Designing a nanobody against a MaoC family dehydratase

The target is a MaoC family dehydratase from Natrinema, possibly one domain of it. Its site lies mostly on strands, where acidic and hydrophobic side chains sit together.

Target sequence: MDGKHFEEFTVGDSYASPWRYISESDLRQFLALTGLQEPLFESRQFLDSETDHETWIVPGYLTLSYSLGLFSRSGWIEGTGLAMLGVADLEFVNPVSVGDEIRTRVEVSDTTPTSSDRGGVVDLEWVVLTQDDTVVLEMTSSHFIQKRE

Starting nanobody: EVQLLESGGGLVQPGGSLRLSCAASGRTSSIKLMGWFRQAPGKGREFVATISVSNGNTYYGDSVKGRFTISRDNSKNTAYLQMNSLRAEDTAVYYCAAMLYYTKRARREGFYDYWGQGTQVTVSS

In silico complex, binder last:
């Protein structure tokens, strides 16, 4: 199983992921894993009295993390992704609620050869959507990707 | 669900003007952005312009800024591209595209879901 090597990425290449359902169990497991504690996610009394949300929303970082999981289903960097170098212009544009589905769309925006024999840099642009065509996350990411030779 | 039909392409002299139209049909109430891309022979698609349906904000590619104007008639679900001061390098097939969501990344062709068939613009004496 072998993903794309650096030379095999072309500006304009795109991927659209399957949908992923966001459950309350996903929220609770993420809170437990990260240690995040906020009344917004853990107190029904707070949610009902201090917000206009009718159901739990999820942390933006859950959406971000799940978007990476959805991208991994493309196989694009399977075995060839050496490092994620950074994230730029990250915006959590709209909330994601328990009960939503999300999907991720990605396009290659740039490729940059490096002096390293090991890899080059691939820049990706991301849009994450809910089932209602609502954008919930936008960003750019940079990846160090193995060269074929 | 959304169909786009371009018109107005043709042959024009350098320095001339041409107006392209893109009529949308089907689920047009779901369209959030309409735009134009172009493809010259042997080249990739190049972003030309986009317009937001809700607020009319426009964005242009660097090569056409100041010469091209995108506009929209909301009552007809039609976007227009007014092309002035045409040059030989503007020769391309021009494609209309539509997107069902708002993003500031509207120059990325891979985020547009619906595309027209294209209309040829040729700038030649």
């Amino acid at each position: 199983m072998d993903g794309k090597h650096f030379e095999e990425f072309t500006v304009g290449d795109s991927y659209a992921s399957p949908w992923r359902y966001i459950s309350e169990s996903d929220l609770r497991q993420f809170l437990a894993l990260t240690g995040l504690q906020e009344p917004l996610f853990e107190s029904r009394q707070f949610l009902d009295s201090e917000t206009d949300h009718e159901t739990w929303i999820v942390p933006g970082y859950l959406t971000l993390s799940y978007s990476l999981g959805l991208f991994s289903r493309s196989g694009w960097i399977e075995g060839t992704g050496l490092a994620m170098l950074g994230v730029a212009d990250l915006e959590f544009v709209n909330p994601v609620s328990v009960g939503d589905e999300i999907r991720t769309r990605v396009e290659v925006s740039d490729t940059t050869p490096t002096s390293s024999d090991r890899g080059g840099v691939v820049d990706l642009e991301w849009v994450v959507l809910t089932q209602d065509d609502t954008v919930v996350l936008e960003m750019t990411s940079s990846h160090f990707i193995q060269k074929r030779e | 669900e959304v169909q786009l039909l371009e018109s107005g392409g043709g042959l024009v002299q350098p320095g001339g003007s041409l107006r392209l139209s893109c009529a949308a049909s089907g689920r047009t109430s779901s369209i959030k952005l309409m735009g134009w891309f172009r493809q010259a022979p042997g080249k990739g698609r190049e972003f030309v312009a986009t317009i937001s349906v809700s607020n009319g904000n426009t964005y242009y590619g660097d090569s056409v800024k100041g010469r091209f104007t995108i506009s929209r008639d909301n009552s007809k679900n039609t976007a227009y591209l007014q092309m002035n001061s045409l040059r030989a390098e503007d020769t391309a097939v021009y494609y209309c595209a539509a997107m069902l969501y708002y993003t500031k990344r509207a120059r990325r062709e891979g985020f547009y879901d619906y595309w027209g068939q294209g209309t040829q613009v040729t700038v030649s004496s």

Nothing here is measured: all structures and effects on binding are model predictions. Numbering runs sequentially along each chain, without an antibody scheme. Substitutions are in the binder's CDR3 loop unless noted, and each round is compared with the parent sequence, the best design so far.

1. What does K104E+G110A do? Binder K104 forms a salt bridge with target E91, and the G110 backbone hydrogen-bonds to target R105 and E107. The result is a large predicted loss, with no reliable placement of the binder. Glutamate may repel E91, and alanine may constrain the loop.

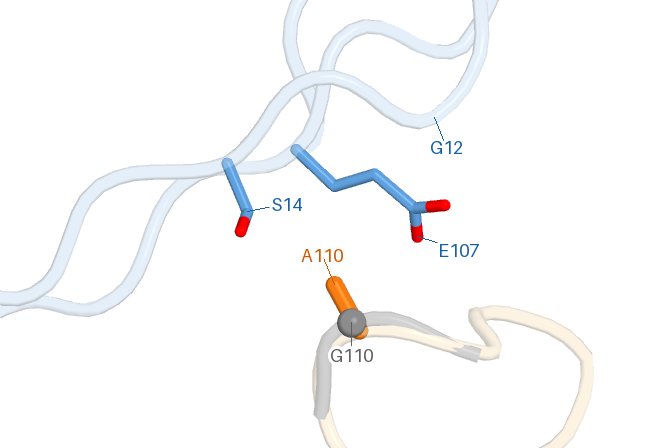
G110A near target G12, S14 and E107, with old side chains gray, new ones orange and target residues blue. In every panel, a dashed line is a polar contact in that particular model; the discussion ignores those that don't recur across predictions.

2. How does T103I+R108P fare? Binder T103 hydrogen-bonds to target E138, while R108 lies against target E107, S109 and E125 and pairs with E107's charge. The variant is inferior by the score, and its position is uncertain. Isoleucine lacks the hydroxyl, and proline may distort the backbone.

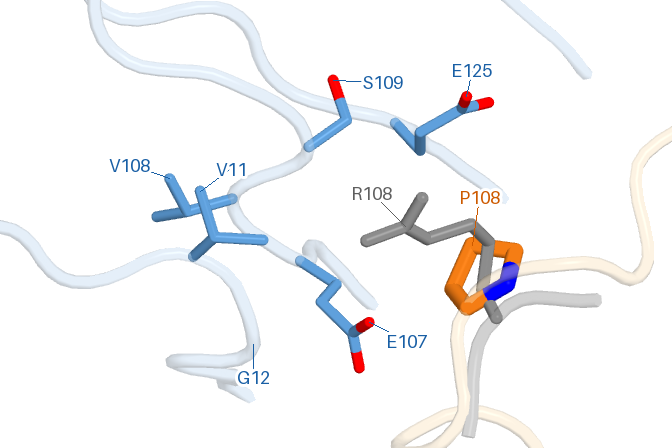
R108P near target E107, S109 and E125.

3. What follows from Y101I+T103V? Binder Y101 rests on target V127, L129, D133 and V135, and T103 bonds to E138. A large predicted loss follows, without a dependable structure. Isoleucine may cover this mostly hydrophobic patch less well than a ring, and valine cannot make threonine's hydrogen bond.

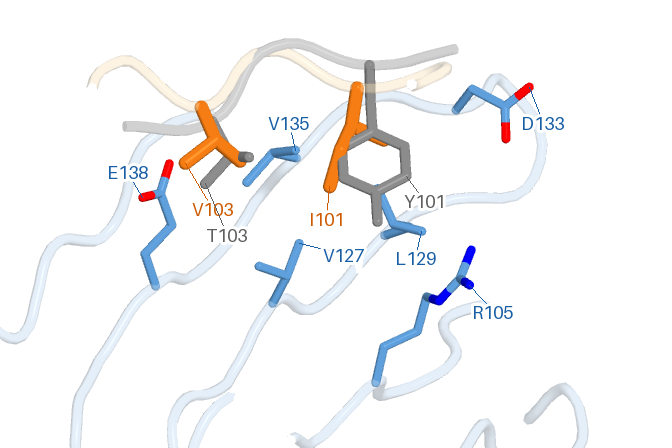
Y101I+T103V overlaid on the parent's pose, near target V127, L129, V135 and E138.

4. What about Y101L+D113F? Binder Y101 covers the target's V127 patch, and D113 forms a salt bridge with target R105. This pair is far inferior by the score and docks inconclusively. Losing the ring, the acid or both could be responsible.

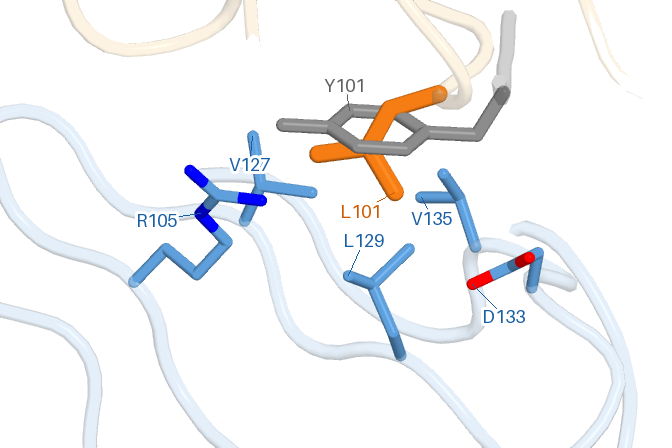
Y101L overlaid on the parent's pose, near target V127, L129 and V135.

5. How does G110A+D113H compare? Both old residues engage target R105, glycine through its backbone and aspartate through its charge, and glycine also bonds to target E107. The predicted loss is large, and no clear binding mode emerges. Histidine, usually neutral, probably cannot replace the aspartate, though alanine may contribute.

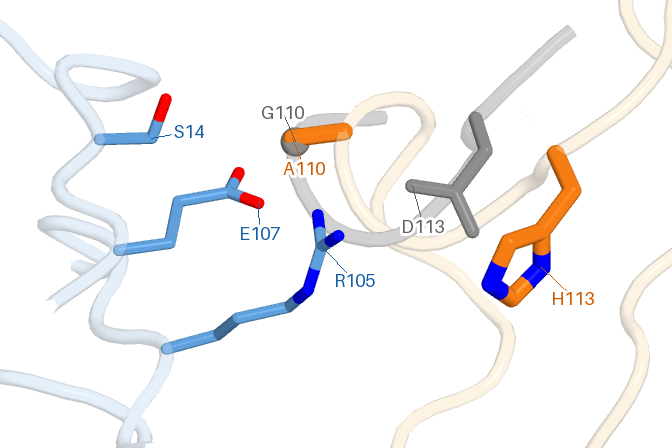
G110A+D113H near target S14, R105 and E107.

6. What comes of L100K+Y102N+T103R? Binder L100 grazes target D133, Y102 brushes V135 and E138, and T103 bonds to E138. The trio is far inferior by the score, with unresolved docking. Although the new positive charges could complement these acids, arginine may be too long for threonine's place.

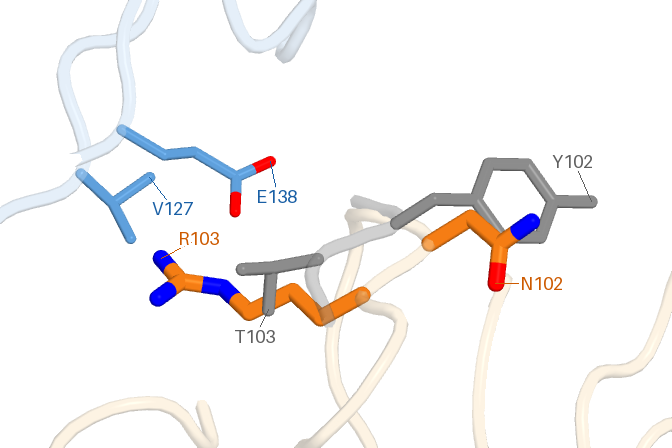
T103R+Y102N overlaid on the parent's pose, near target V127 and E138.

7. What happens with Y101L+Y102F+R105G? Binder Y101 covers the hydrophobic patch, and Y102 makes only glancing contact. Binder R105 forms salt bridges with target E125 and E138, lies against E125 and M139, and hydrogen-bonds to T140 and the M139 backbone. A large predicted loss results, leaving the orientation unsettled. Glycine removes that whole side-chain network, a likely cost on top of the missing ring at 101.

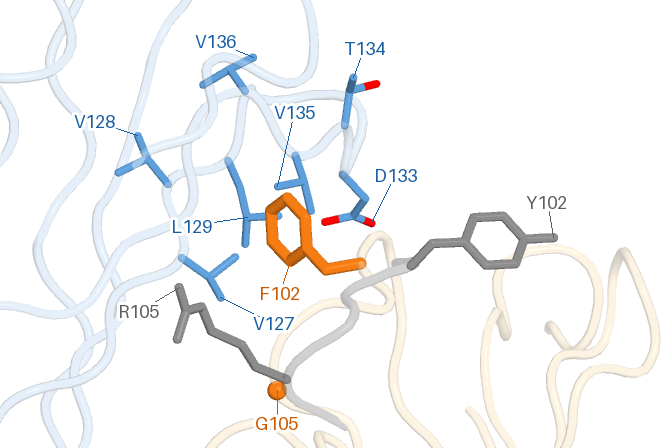
R105G+Y102F overlaid on the parent's pose, near target V127, L129 and V135.

8. What is the effect of Y101F+Y102D? Binder Y101 sits on target V127, L129, D133 and V135, while Y102 skims V135 and E138. This is a predicted gain, and the variant becomes the parent sequence. F101 keeps the three hydrophobic partners, D102 only grazes V135, and binder F111 loses contact with target E125. The ring seems sufficient without its hydroxyl, but the contacts do not explain the gain.

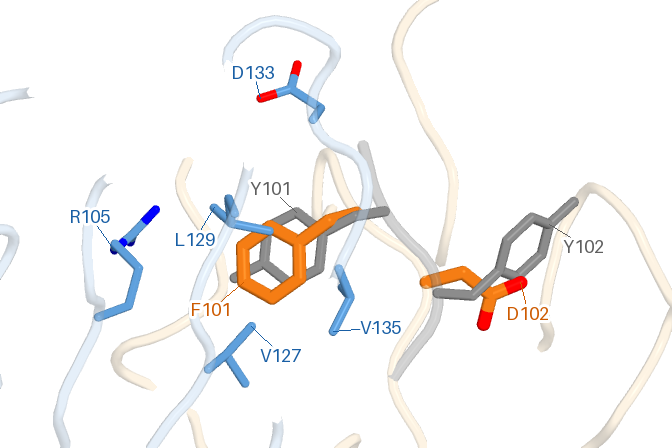
Y101F+Y102D near target V127, L129, D133 and V135.

9. How does L100E+R108L+F111Y perform? Binder L100 brushes target D133, R108 pairs with E107 and touches E125, and F111 rests on target R105, V106, E107 and V127. The variant is far inferior by the score, with no trustworthy complex. Glutamate may repel D133, or tyrosine's hydroxyl may fit poorly, but the effects cannot be separated.

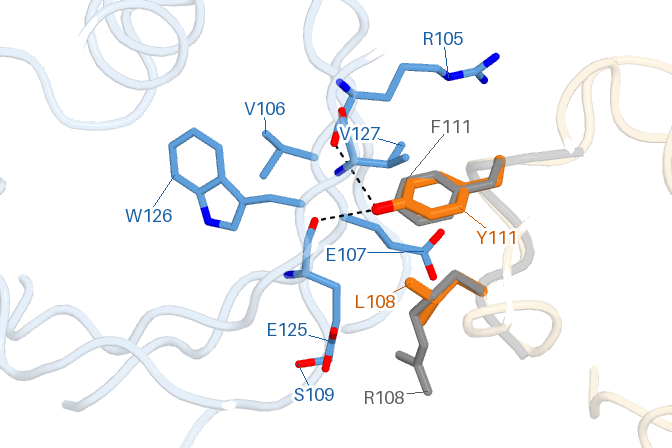
F111Y+R108L near target R105, E107, E125 and V127.

10. What does F101L+R108K bring? Binder F101 covers target V127, L129 and V135, and R108 meets E107 and E125. It brings a large predicted loss and an uncertain placement. Every aliphatic replacement at 101 so far has been part of a loss, suggesting that the patch prefers a flat ring.

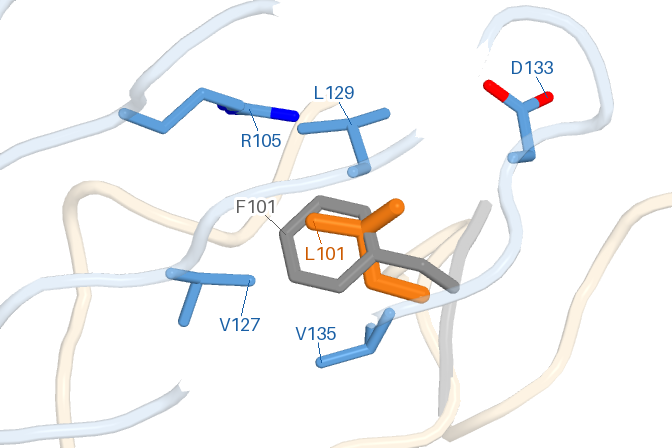
F101L near target V127, L129 and V135.

11. Where does S52T+E109Q lead? Binder S52, in CDR2, has no lasting target contact, and the E109 backbone bonds to target E107. The pair is superior by the score and is carried forward. Q109 keeps that bond, T52 still makes no steady contact, and binder R105 loses its bond to the target's M139 backbone. Removing a negative charge near E107 may ease repulsion.

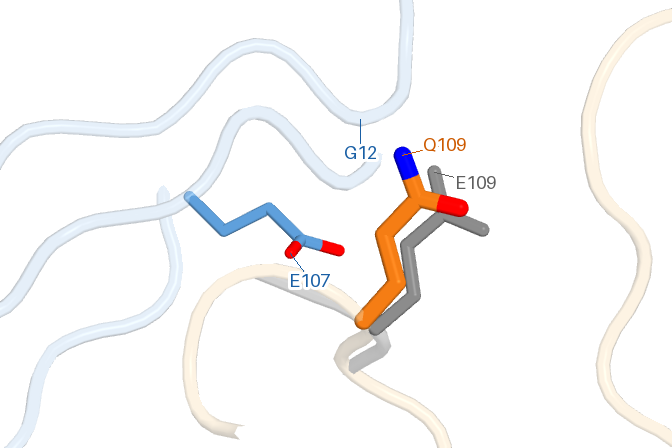
E109Q near target G12 and E107.

12. And K104Y+R108K? Binder K104 pairs with target E91, while R108 now forms salt bridges with both E107 and E125. The predicted loss is large. Y104 leans on target E138 instead, and K108 touches E107 and E125 but bridges only to E125. The lost salt bridges might matter, though neither substitution is tested alone.

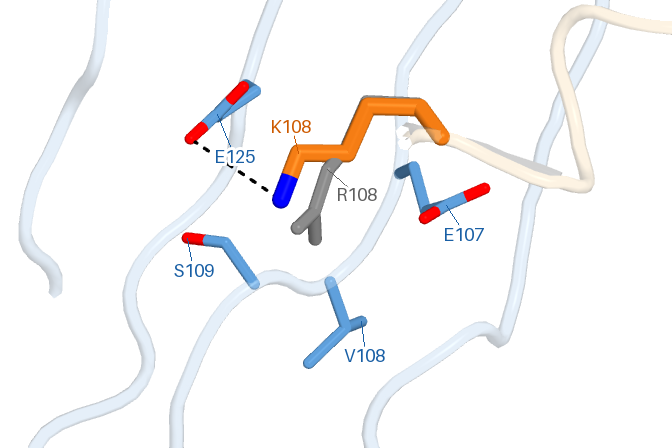
R108K near target E107, S109 and E125.

13. What changes with R105S+G110N? Binder R105 engages target E125, E138, M139 and T140, and the G110 backbone bonds to target R105 and E107. The variant is inferior by the score. S105 manages only a hydrogen bond to E125. N110 keeps the backbone bonds, touches target S14 and adds bonds to E107 and the G12 backbone, while binder K104 gains a backbone bond to E138. These additions apparently cannot offset the missing arginine.

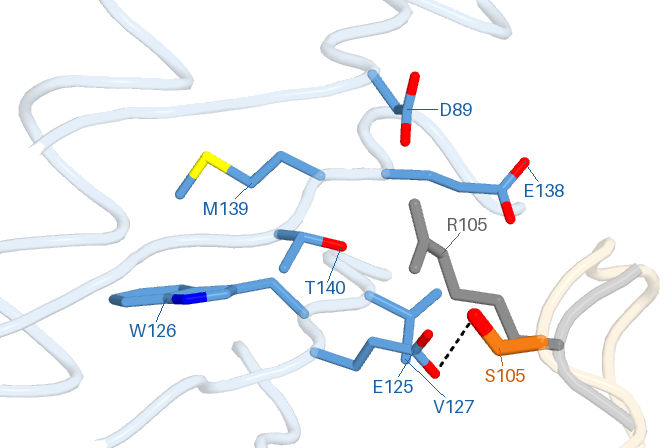
R105S near target E125, E138, M139 and T140.

14. How does T103Y+R105N+F111Q turn out? Binder T103 bonds to target E138, R105 bridges E125 and E138, and F111 lies on target R105, V106 and V127. A large predicted loss comes with no convincing arrangement. Asparagine lacks arginine's reach and charge, glutamine probably suits the valines poorly, and tyrosine may crowd E138.

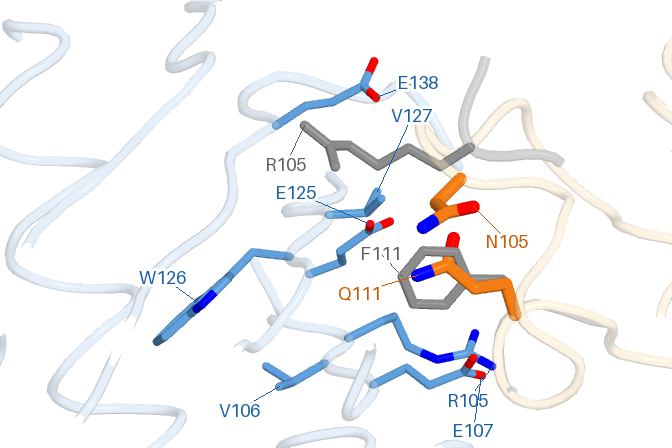
R105N+F111Q overlaid on the parent's pose, near target V106, E125, V127 and E138.

15. What results from R105Q+F111D? Binder R105 spans the target's two glutamates, and F111 covers V106 and V127. The pair is far inferior by the score, and its docking is ambiguous. Glutamine cannot form salt bridges, and burying aspartate against valines is probably costly.

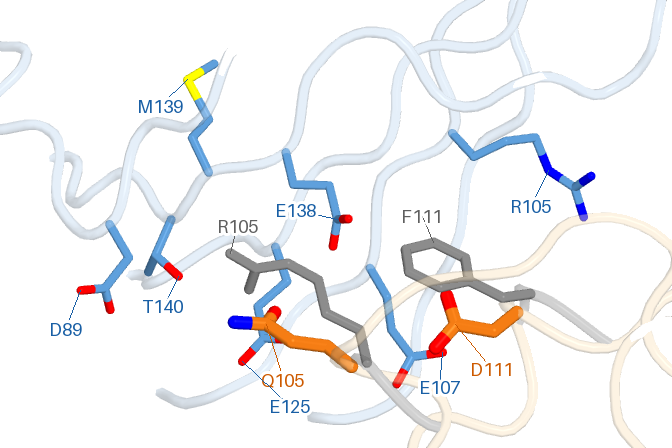
R105Q+F111D overlaid on the parent's pose, near target R105, E125 and E138.

16. What does S29D+N55D+R108L produce? Binder S29 (CDR1) and N55 (CDR2) have no lasting target contacts, while R108 touches target S109 and bridges to E107 and E125. The outcome is a predicted gain, making this the parent sequence. Neither aspartate makes steady contact, L108 lies against E107 and E125, and binder R105 regains its bond to the M139 backbone. Packing at 108 apparently can suffice without charge, so round 9's loss may stem from its other substitutions. No single change can be credited here.

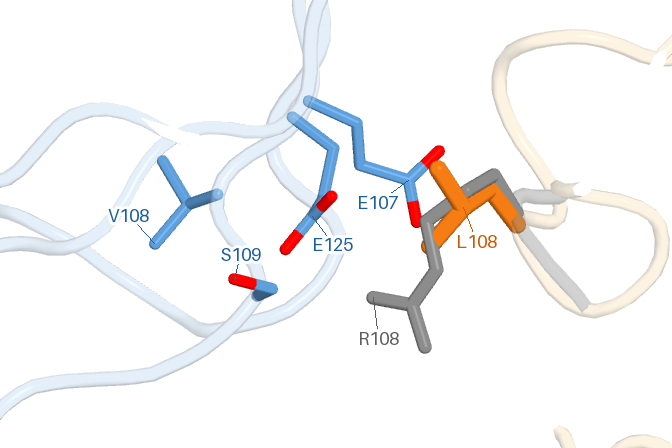
R108L near target E107, S109 and E125.

17. What is the result of F101Y+R105E? Binder F101 covers target V127, L129, D133 and V135, and R105 bridges E125 and E138. The model gives a large predicted loss. Y101 keeps those contacts and adds target R105, but E105 puts a negative charge beside target E125. Binder F111 gains contact with W126, and G110 loses its bond to target R105. Charge reversal is the likelier cause, since the starting design accommodates Y101.

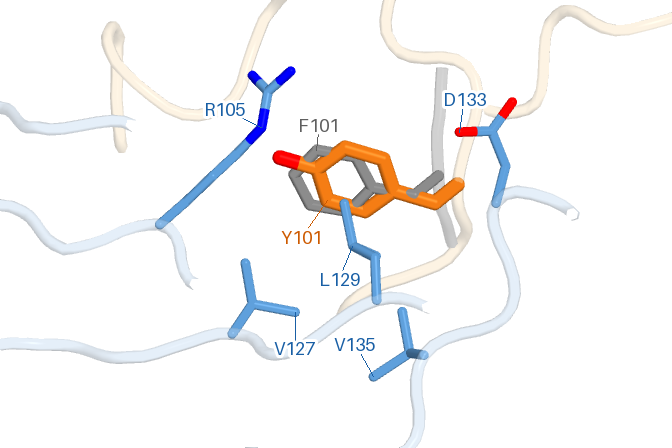
F101Y near target R105, V127, L129 and V135.

The best design comes from round 16 and carries S29D+S52T+N55D+Y101F+Y102D+R108L+E109Q. It is far superior to the start by the score, with a confidently predicted interface.

Final nanobody: EVQLLESGGGLVQPGGSLRLSCAASGRTDSIKLMGWFRQAPGKGREFVATITVSDGNTYYGDSVKGRFTISRDNSKNTAYLQMNSLRAEDTAVYYCAAMLFDTKRARLQGFYDYWGQGTQVTVSS

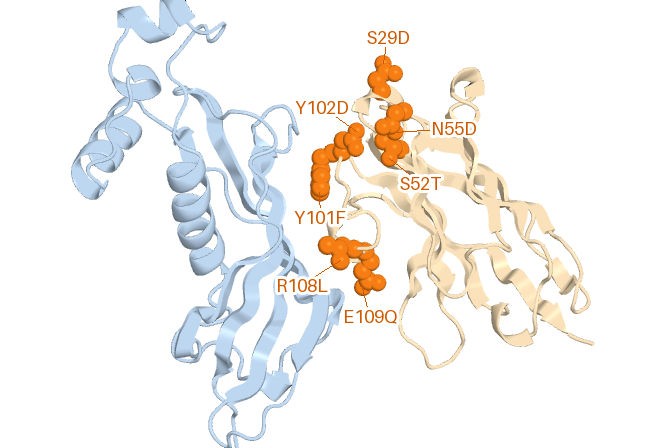
The final complex, with the target pale blue, the binder pale orange and side chains that differ from the start as orange spheres.

The predictions favor an interface carried by CDR3. Binder position 105 wants arginine to reach target E125, E138, M139 and T140. Aromatic rings suit 101, over target V127, L129 and V135, and 111, over target R105, V106 and V127; the best design has phenylalanine at both. Threonine at 103 supplies a hydroxyl for target E138, and aspartate at 113 pairs with target R105. Leucine at 108 lies against target E107 and E125, while neutral Q109 and small G110 offer backbone hydrogen bonds.

The predictions disfavor shortening or reversing the charge of binder R105, aliphatic residues at 101, polar replacements at 111, lysine or proline at 108, and replacing T103, K104, G110 or D113, although K104's salt bridge is not part of the final interface. Every round combines substitutions, so these preferences remain inferences.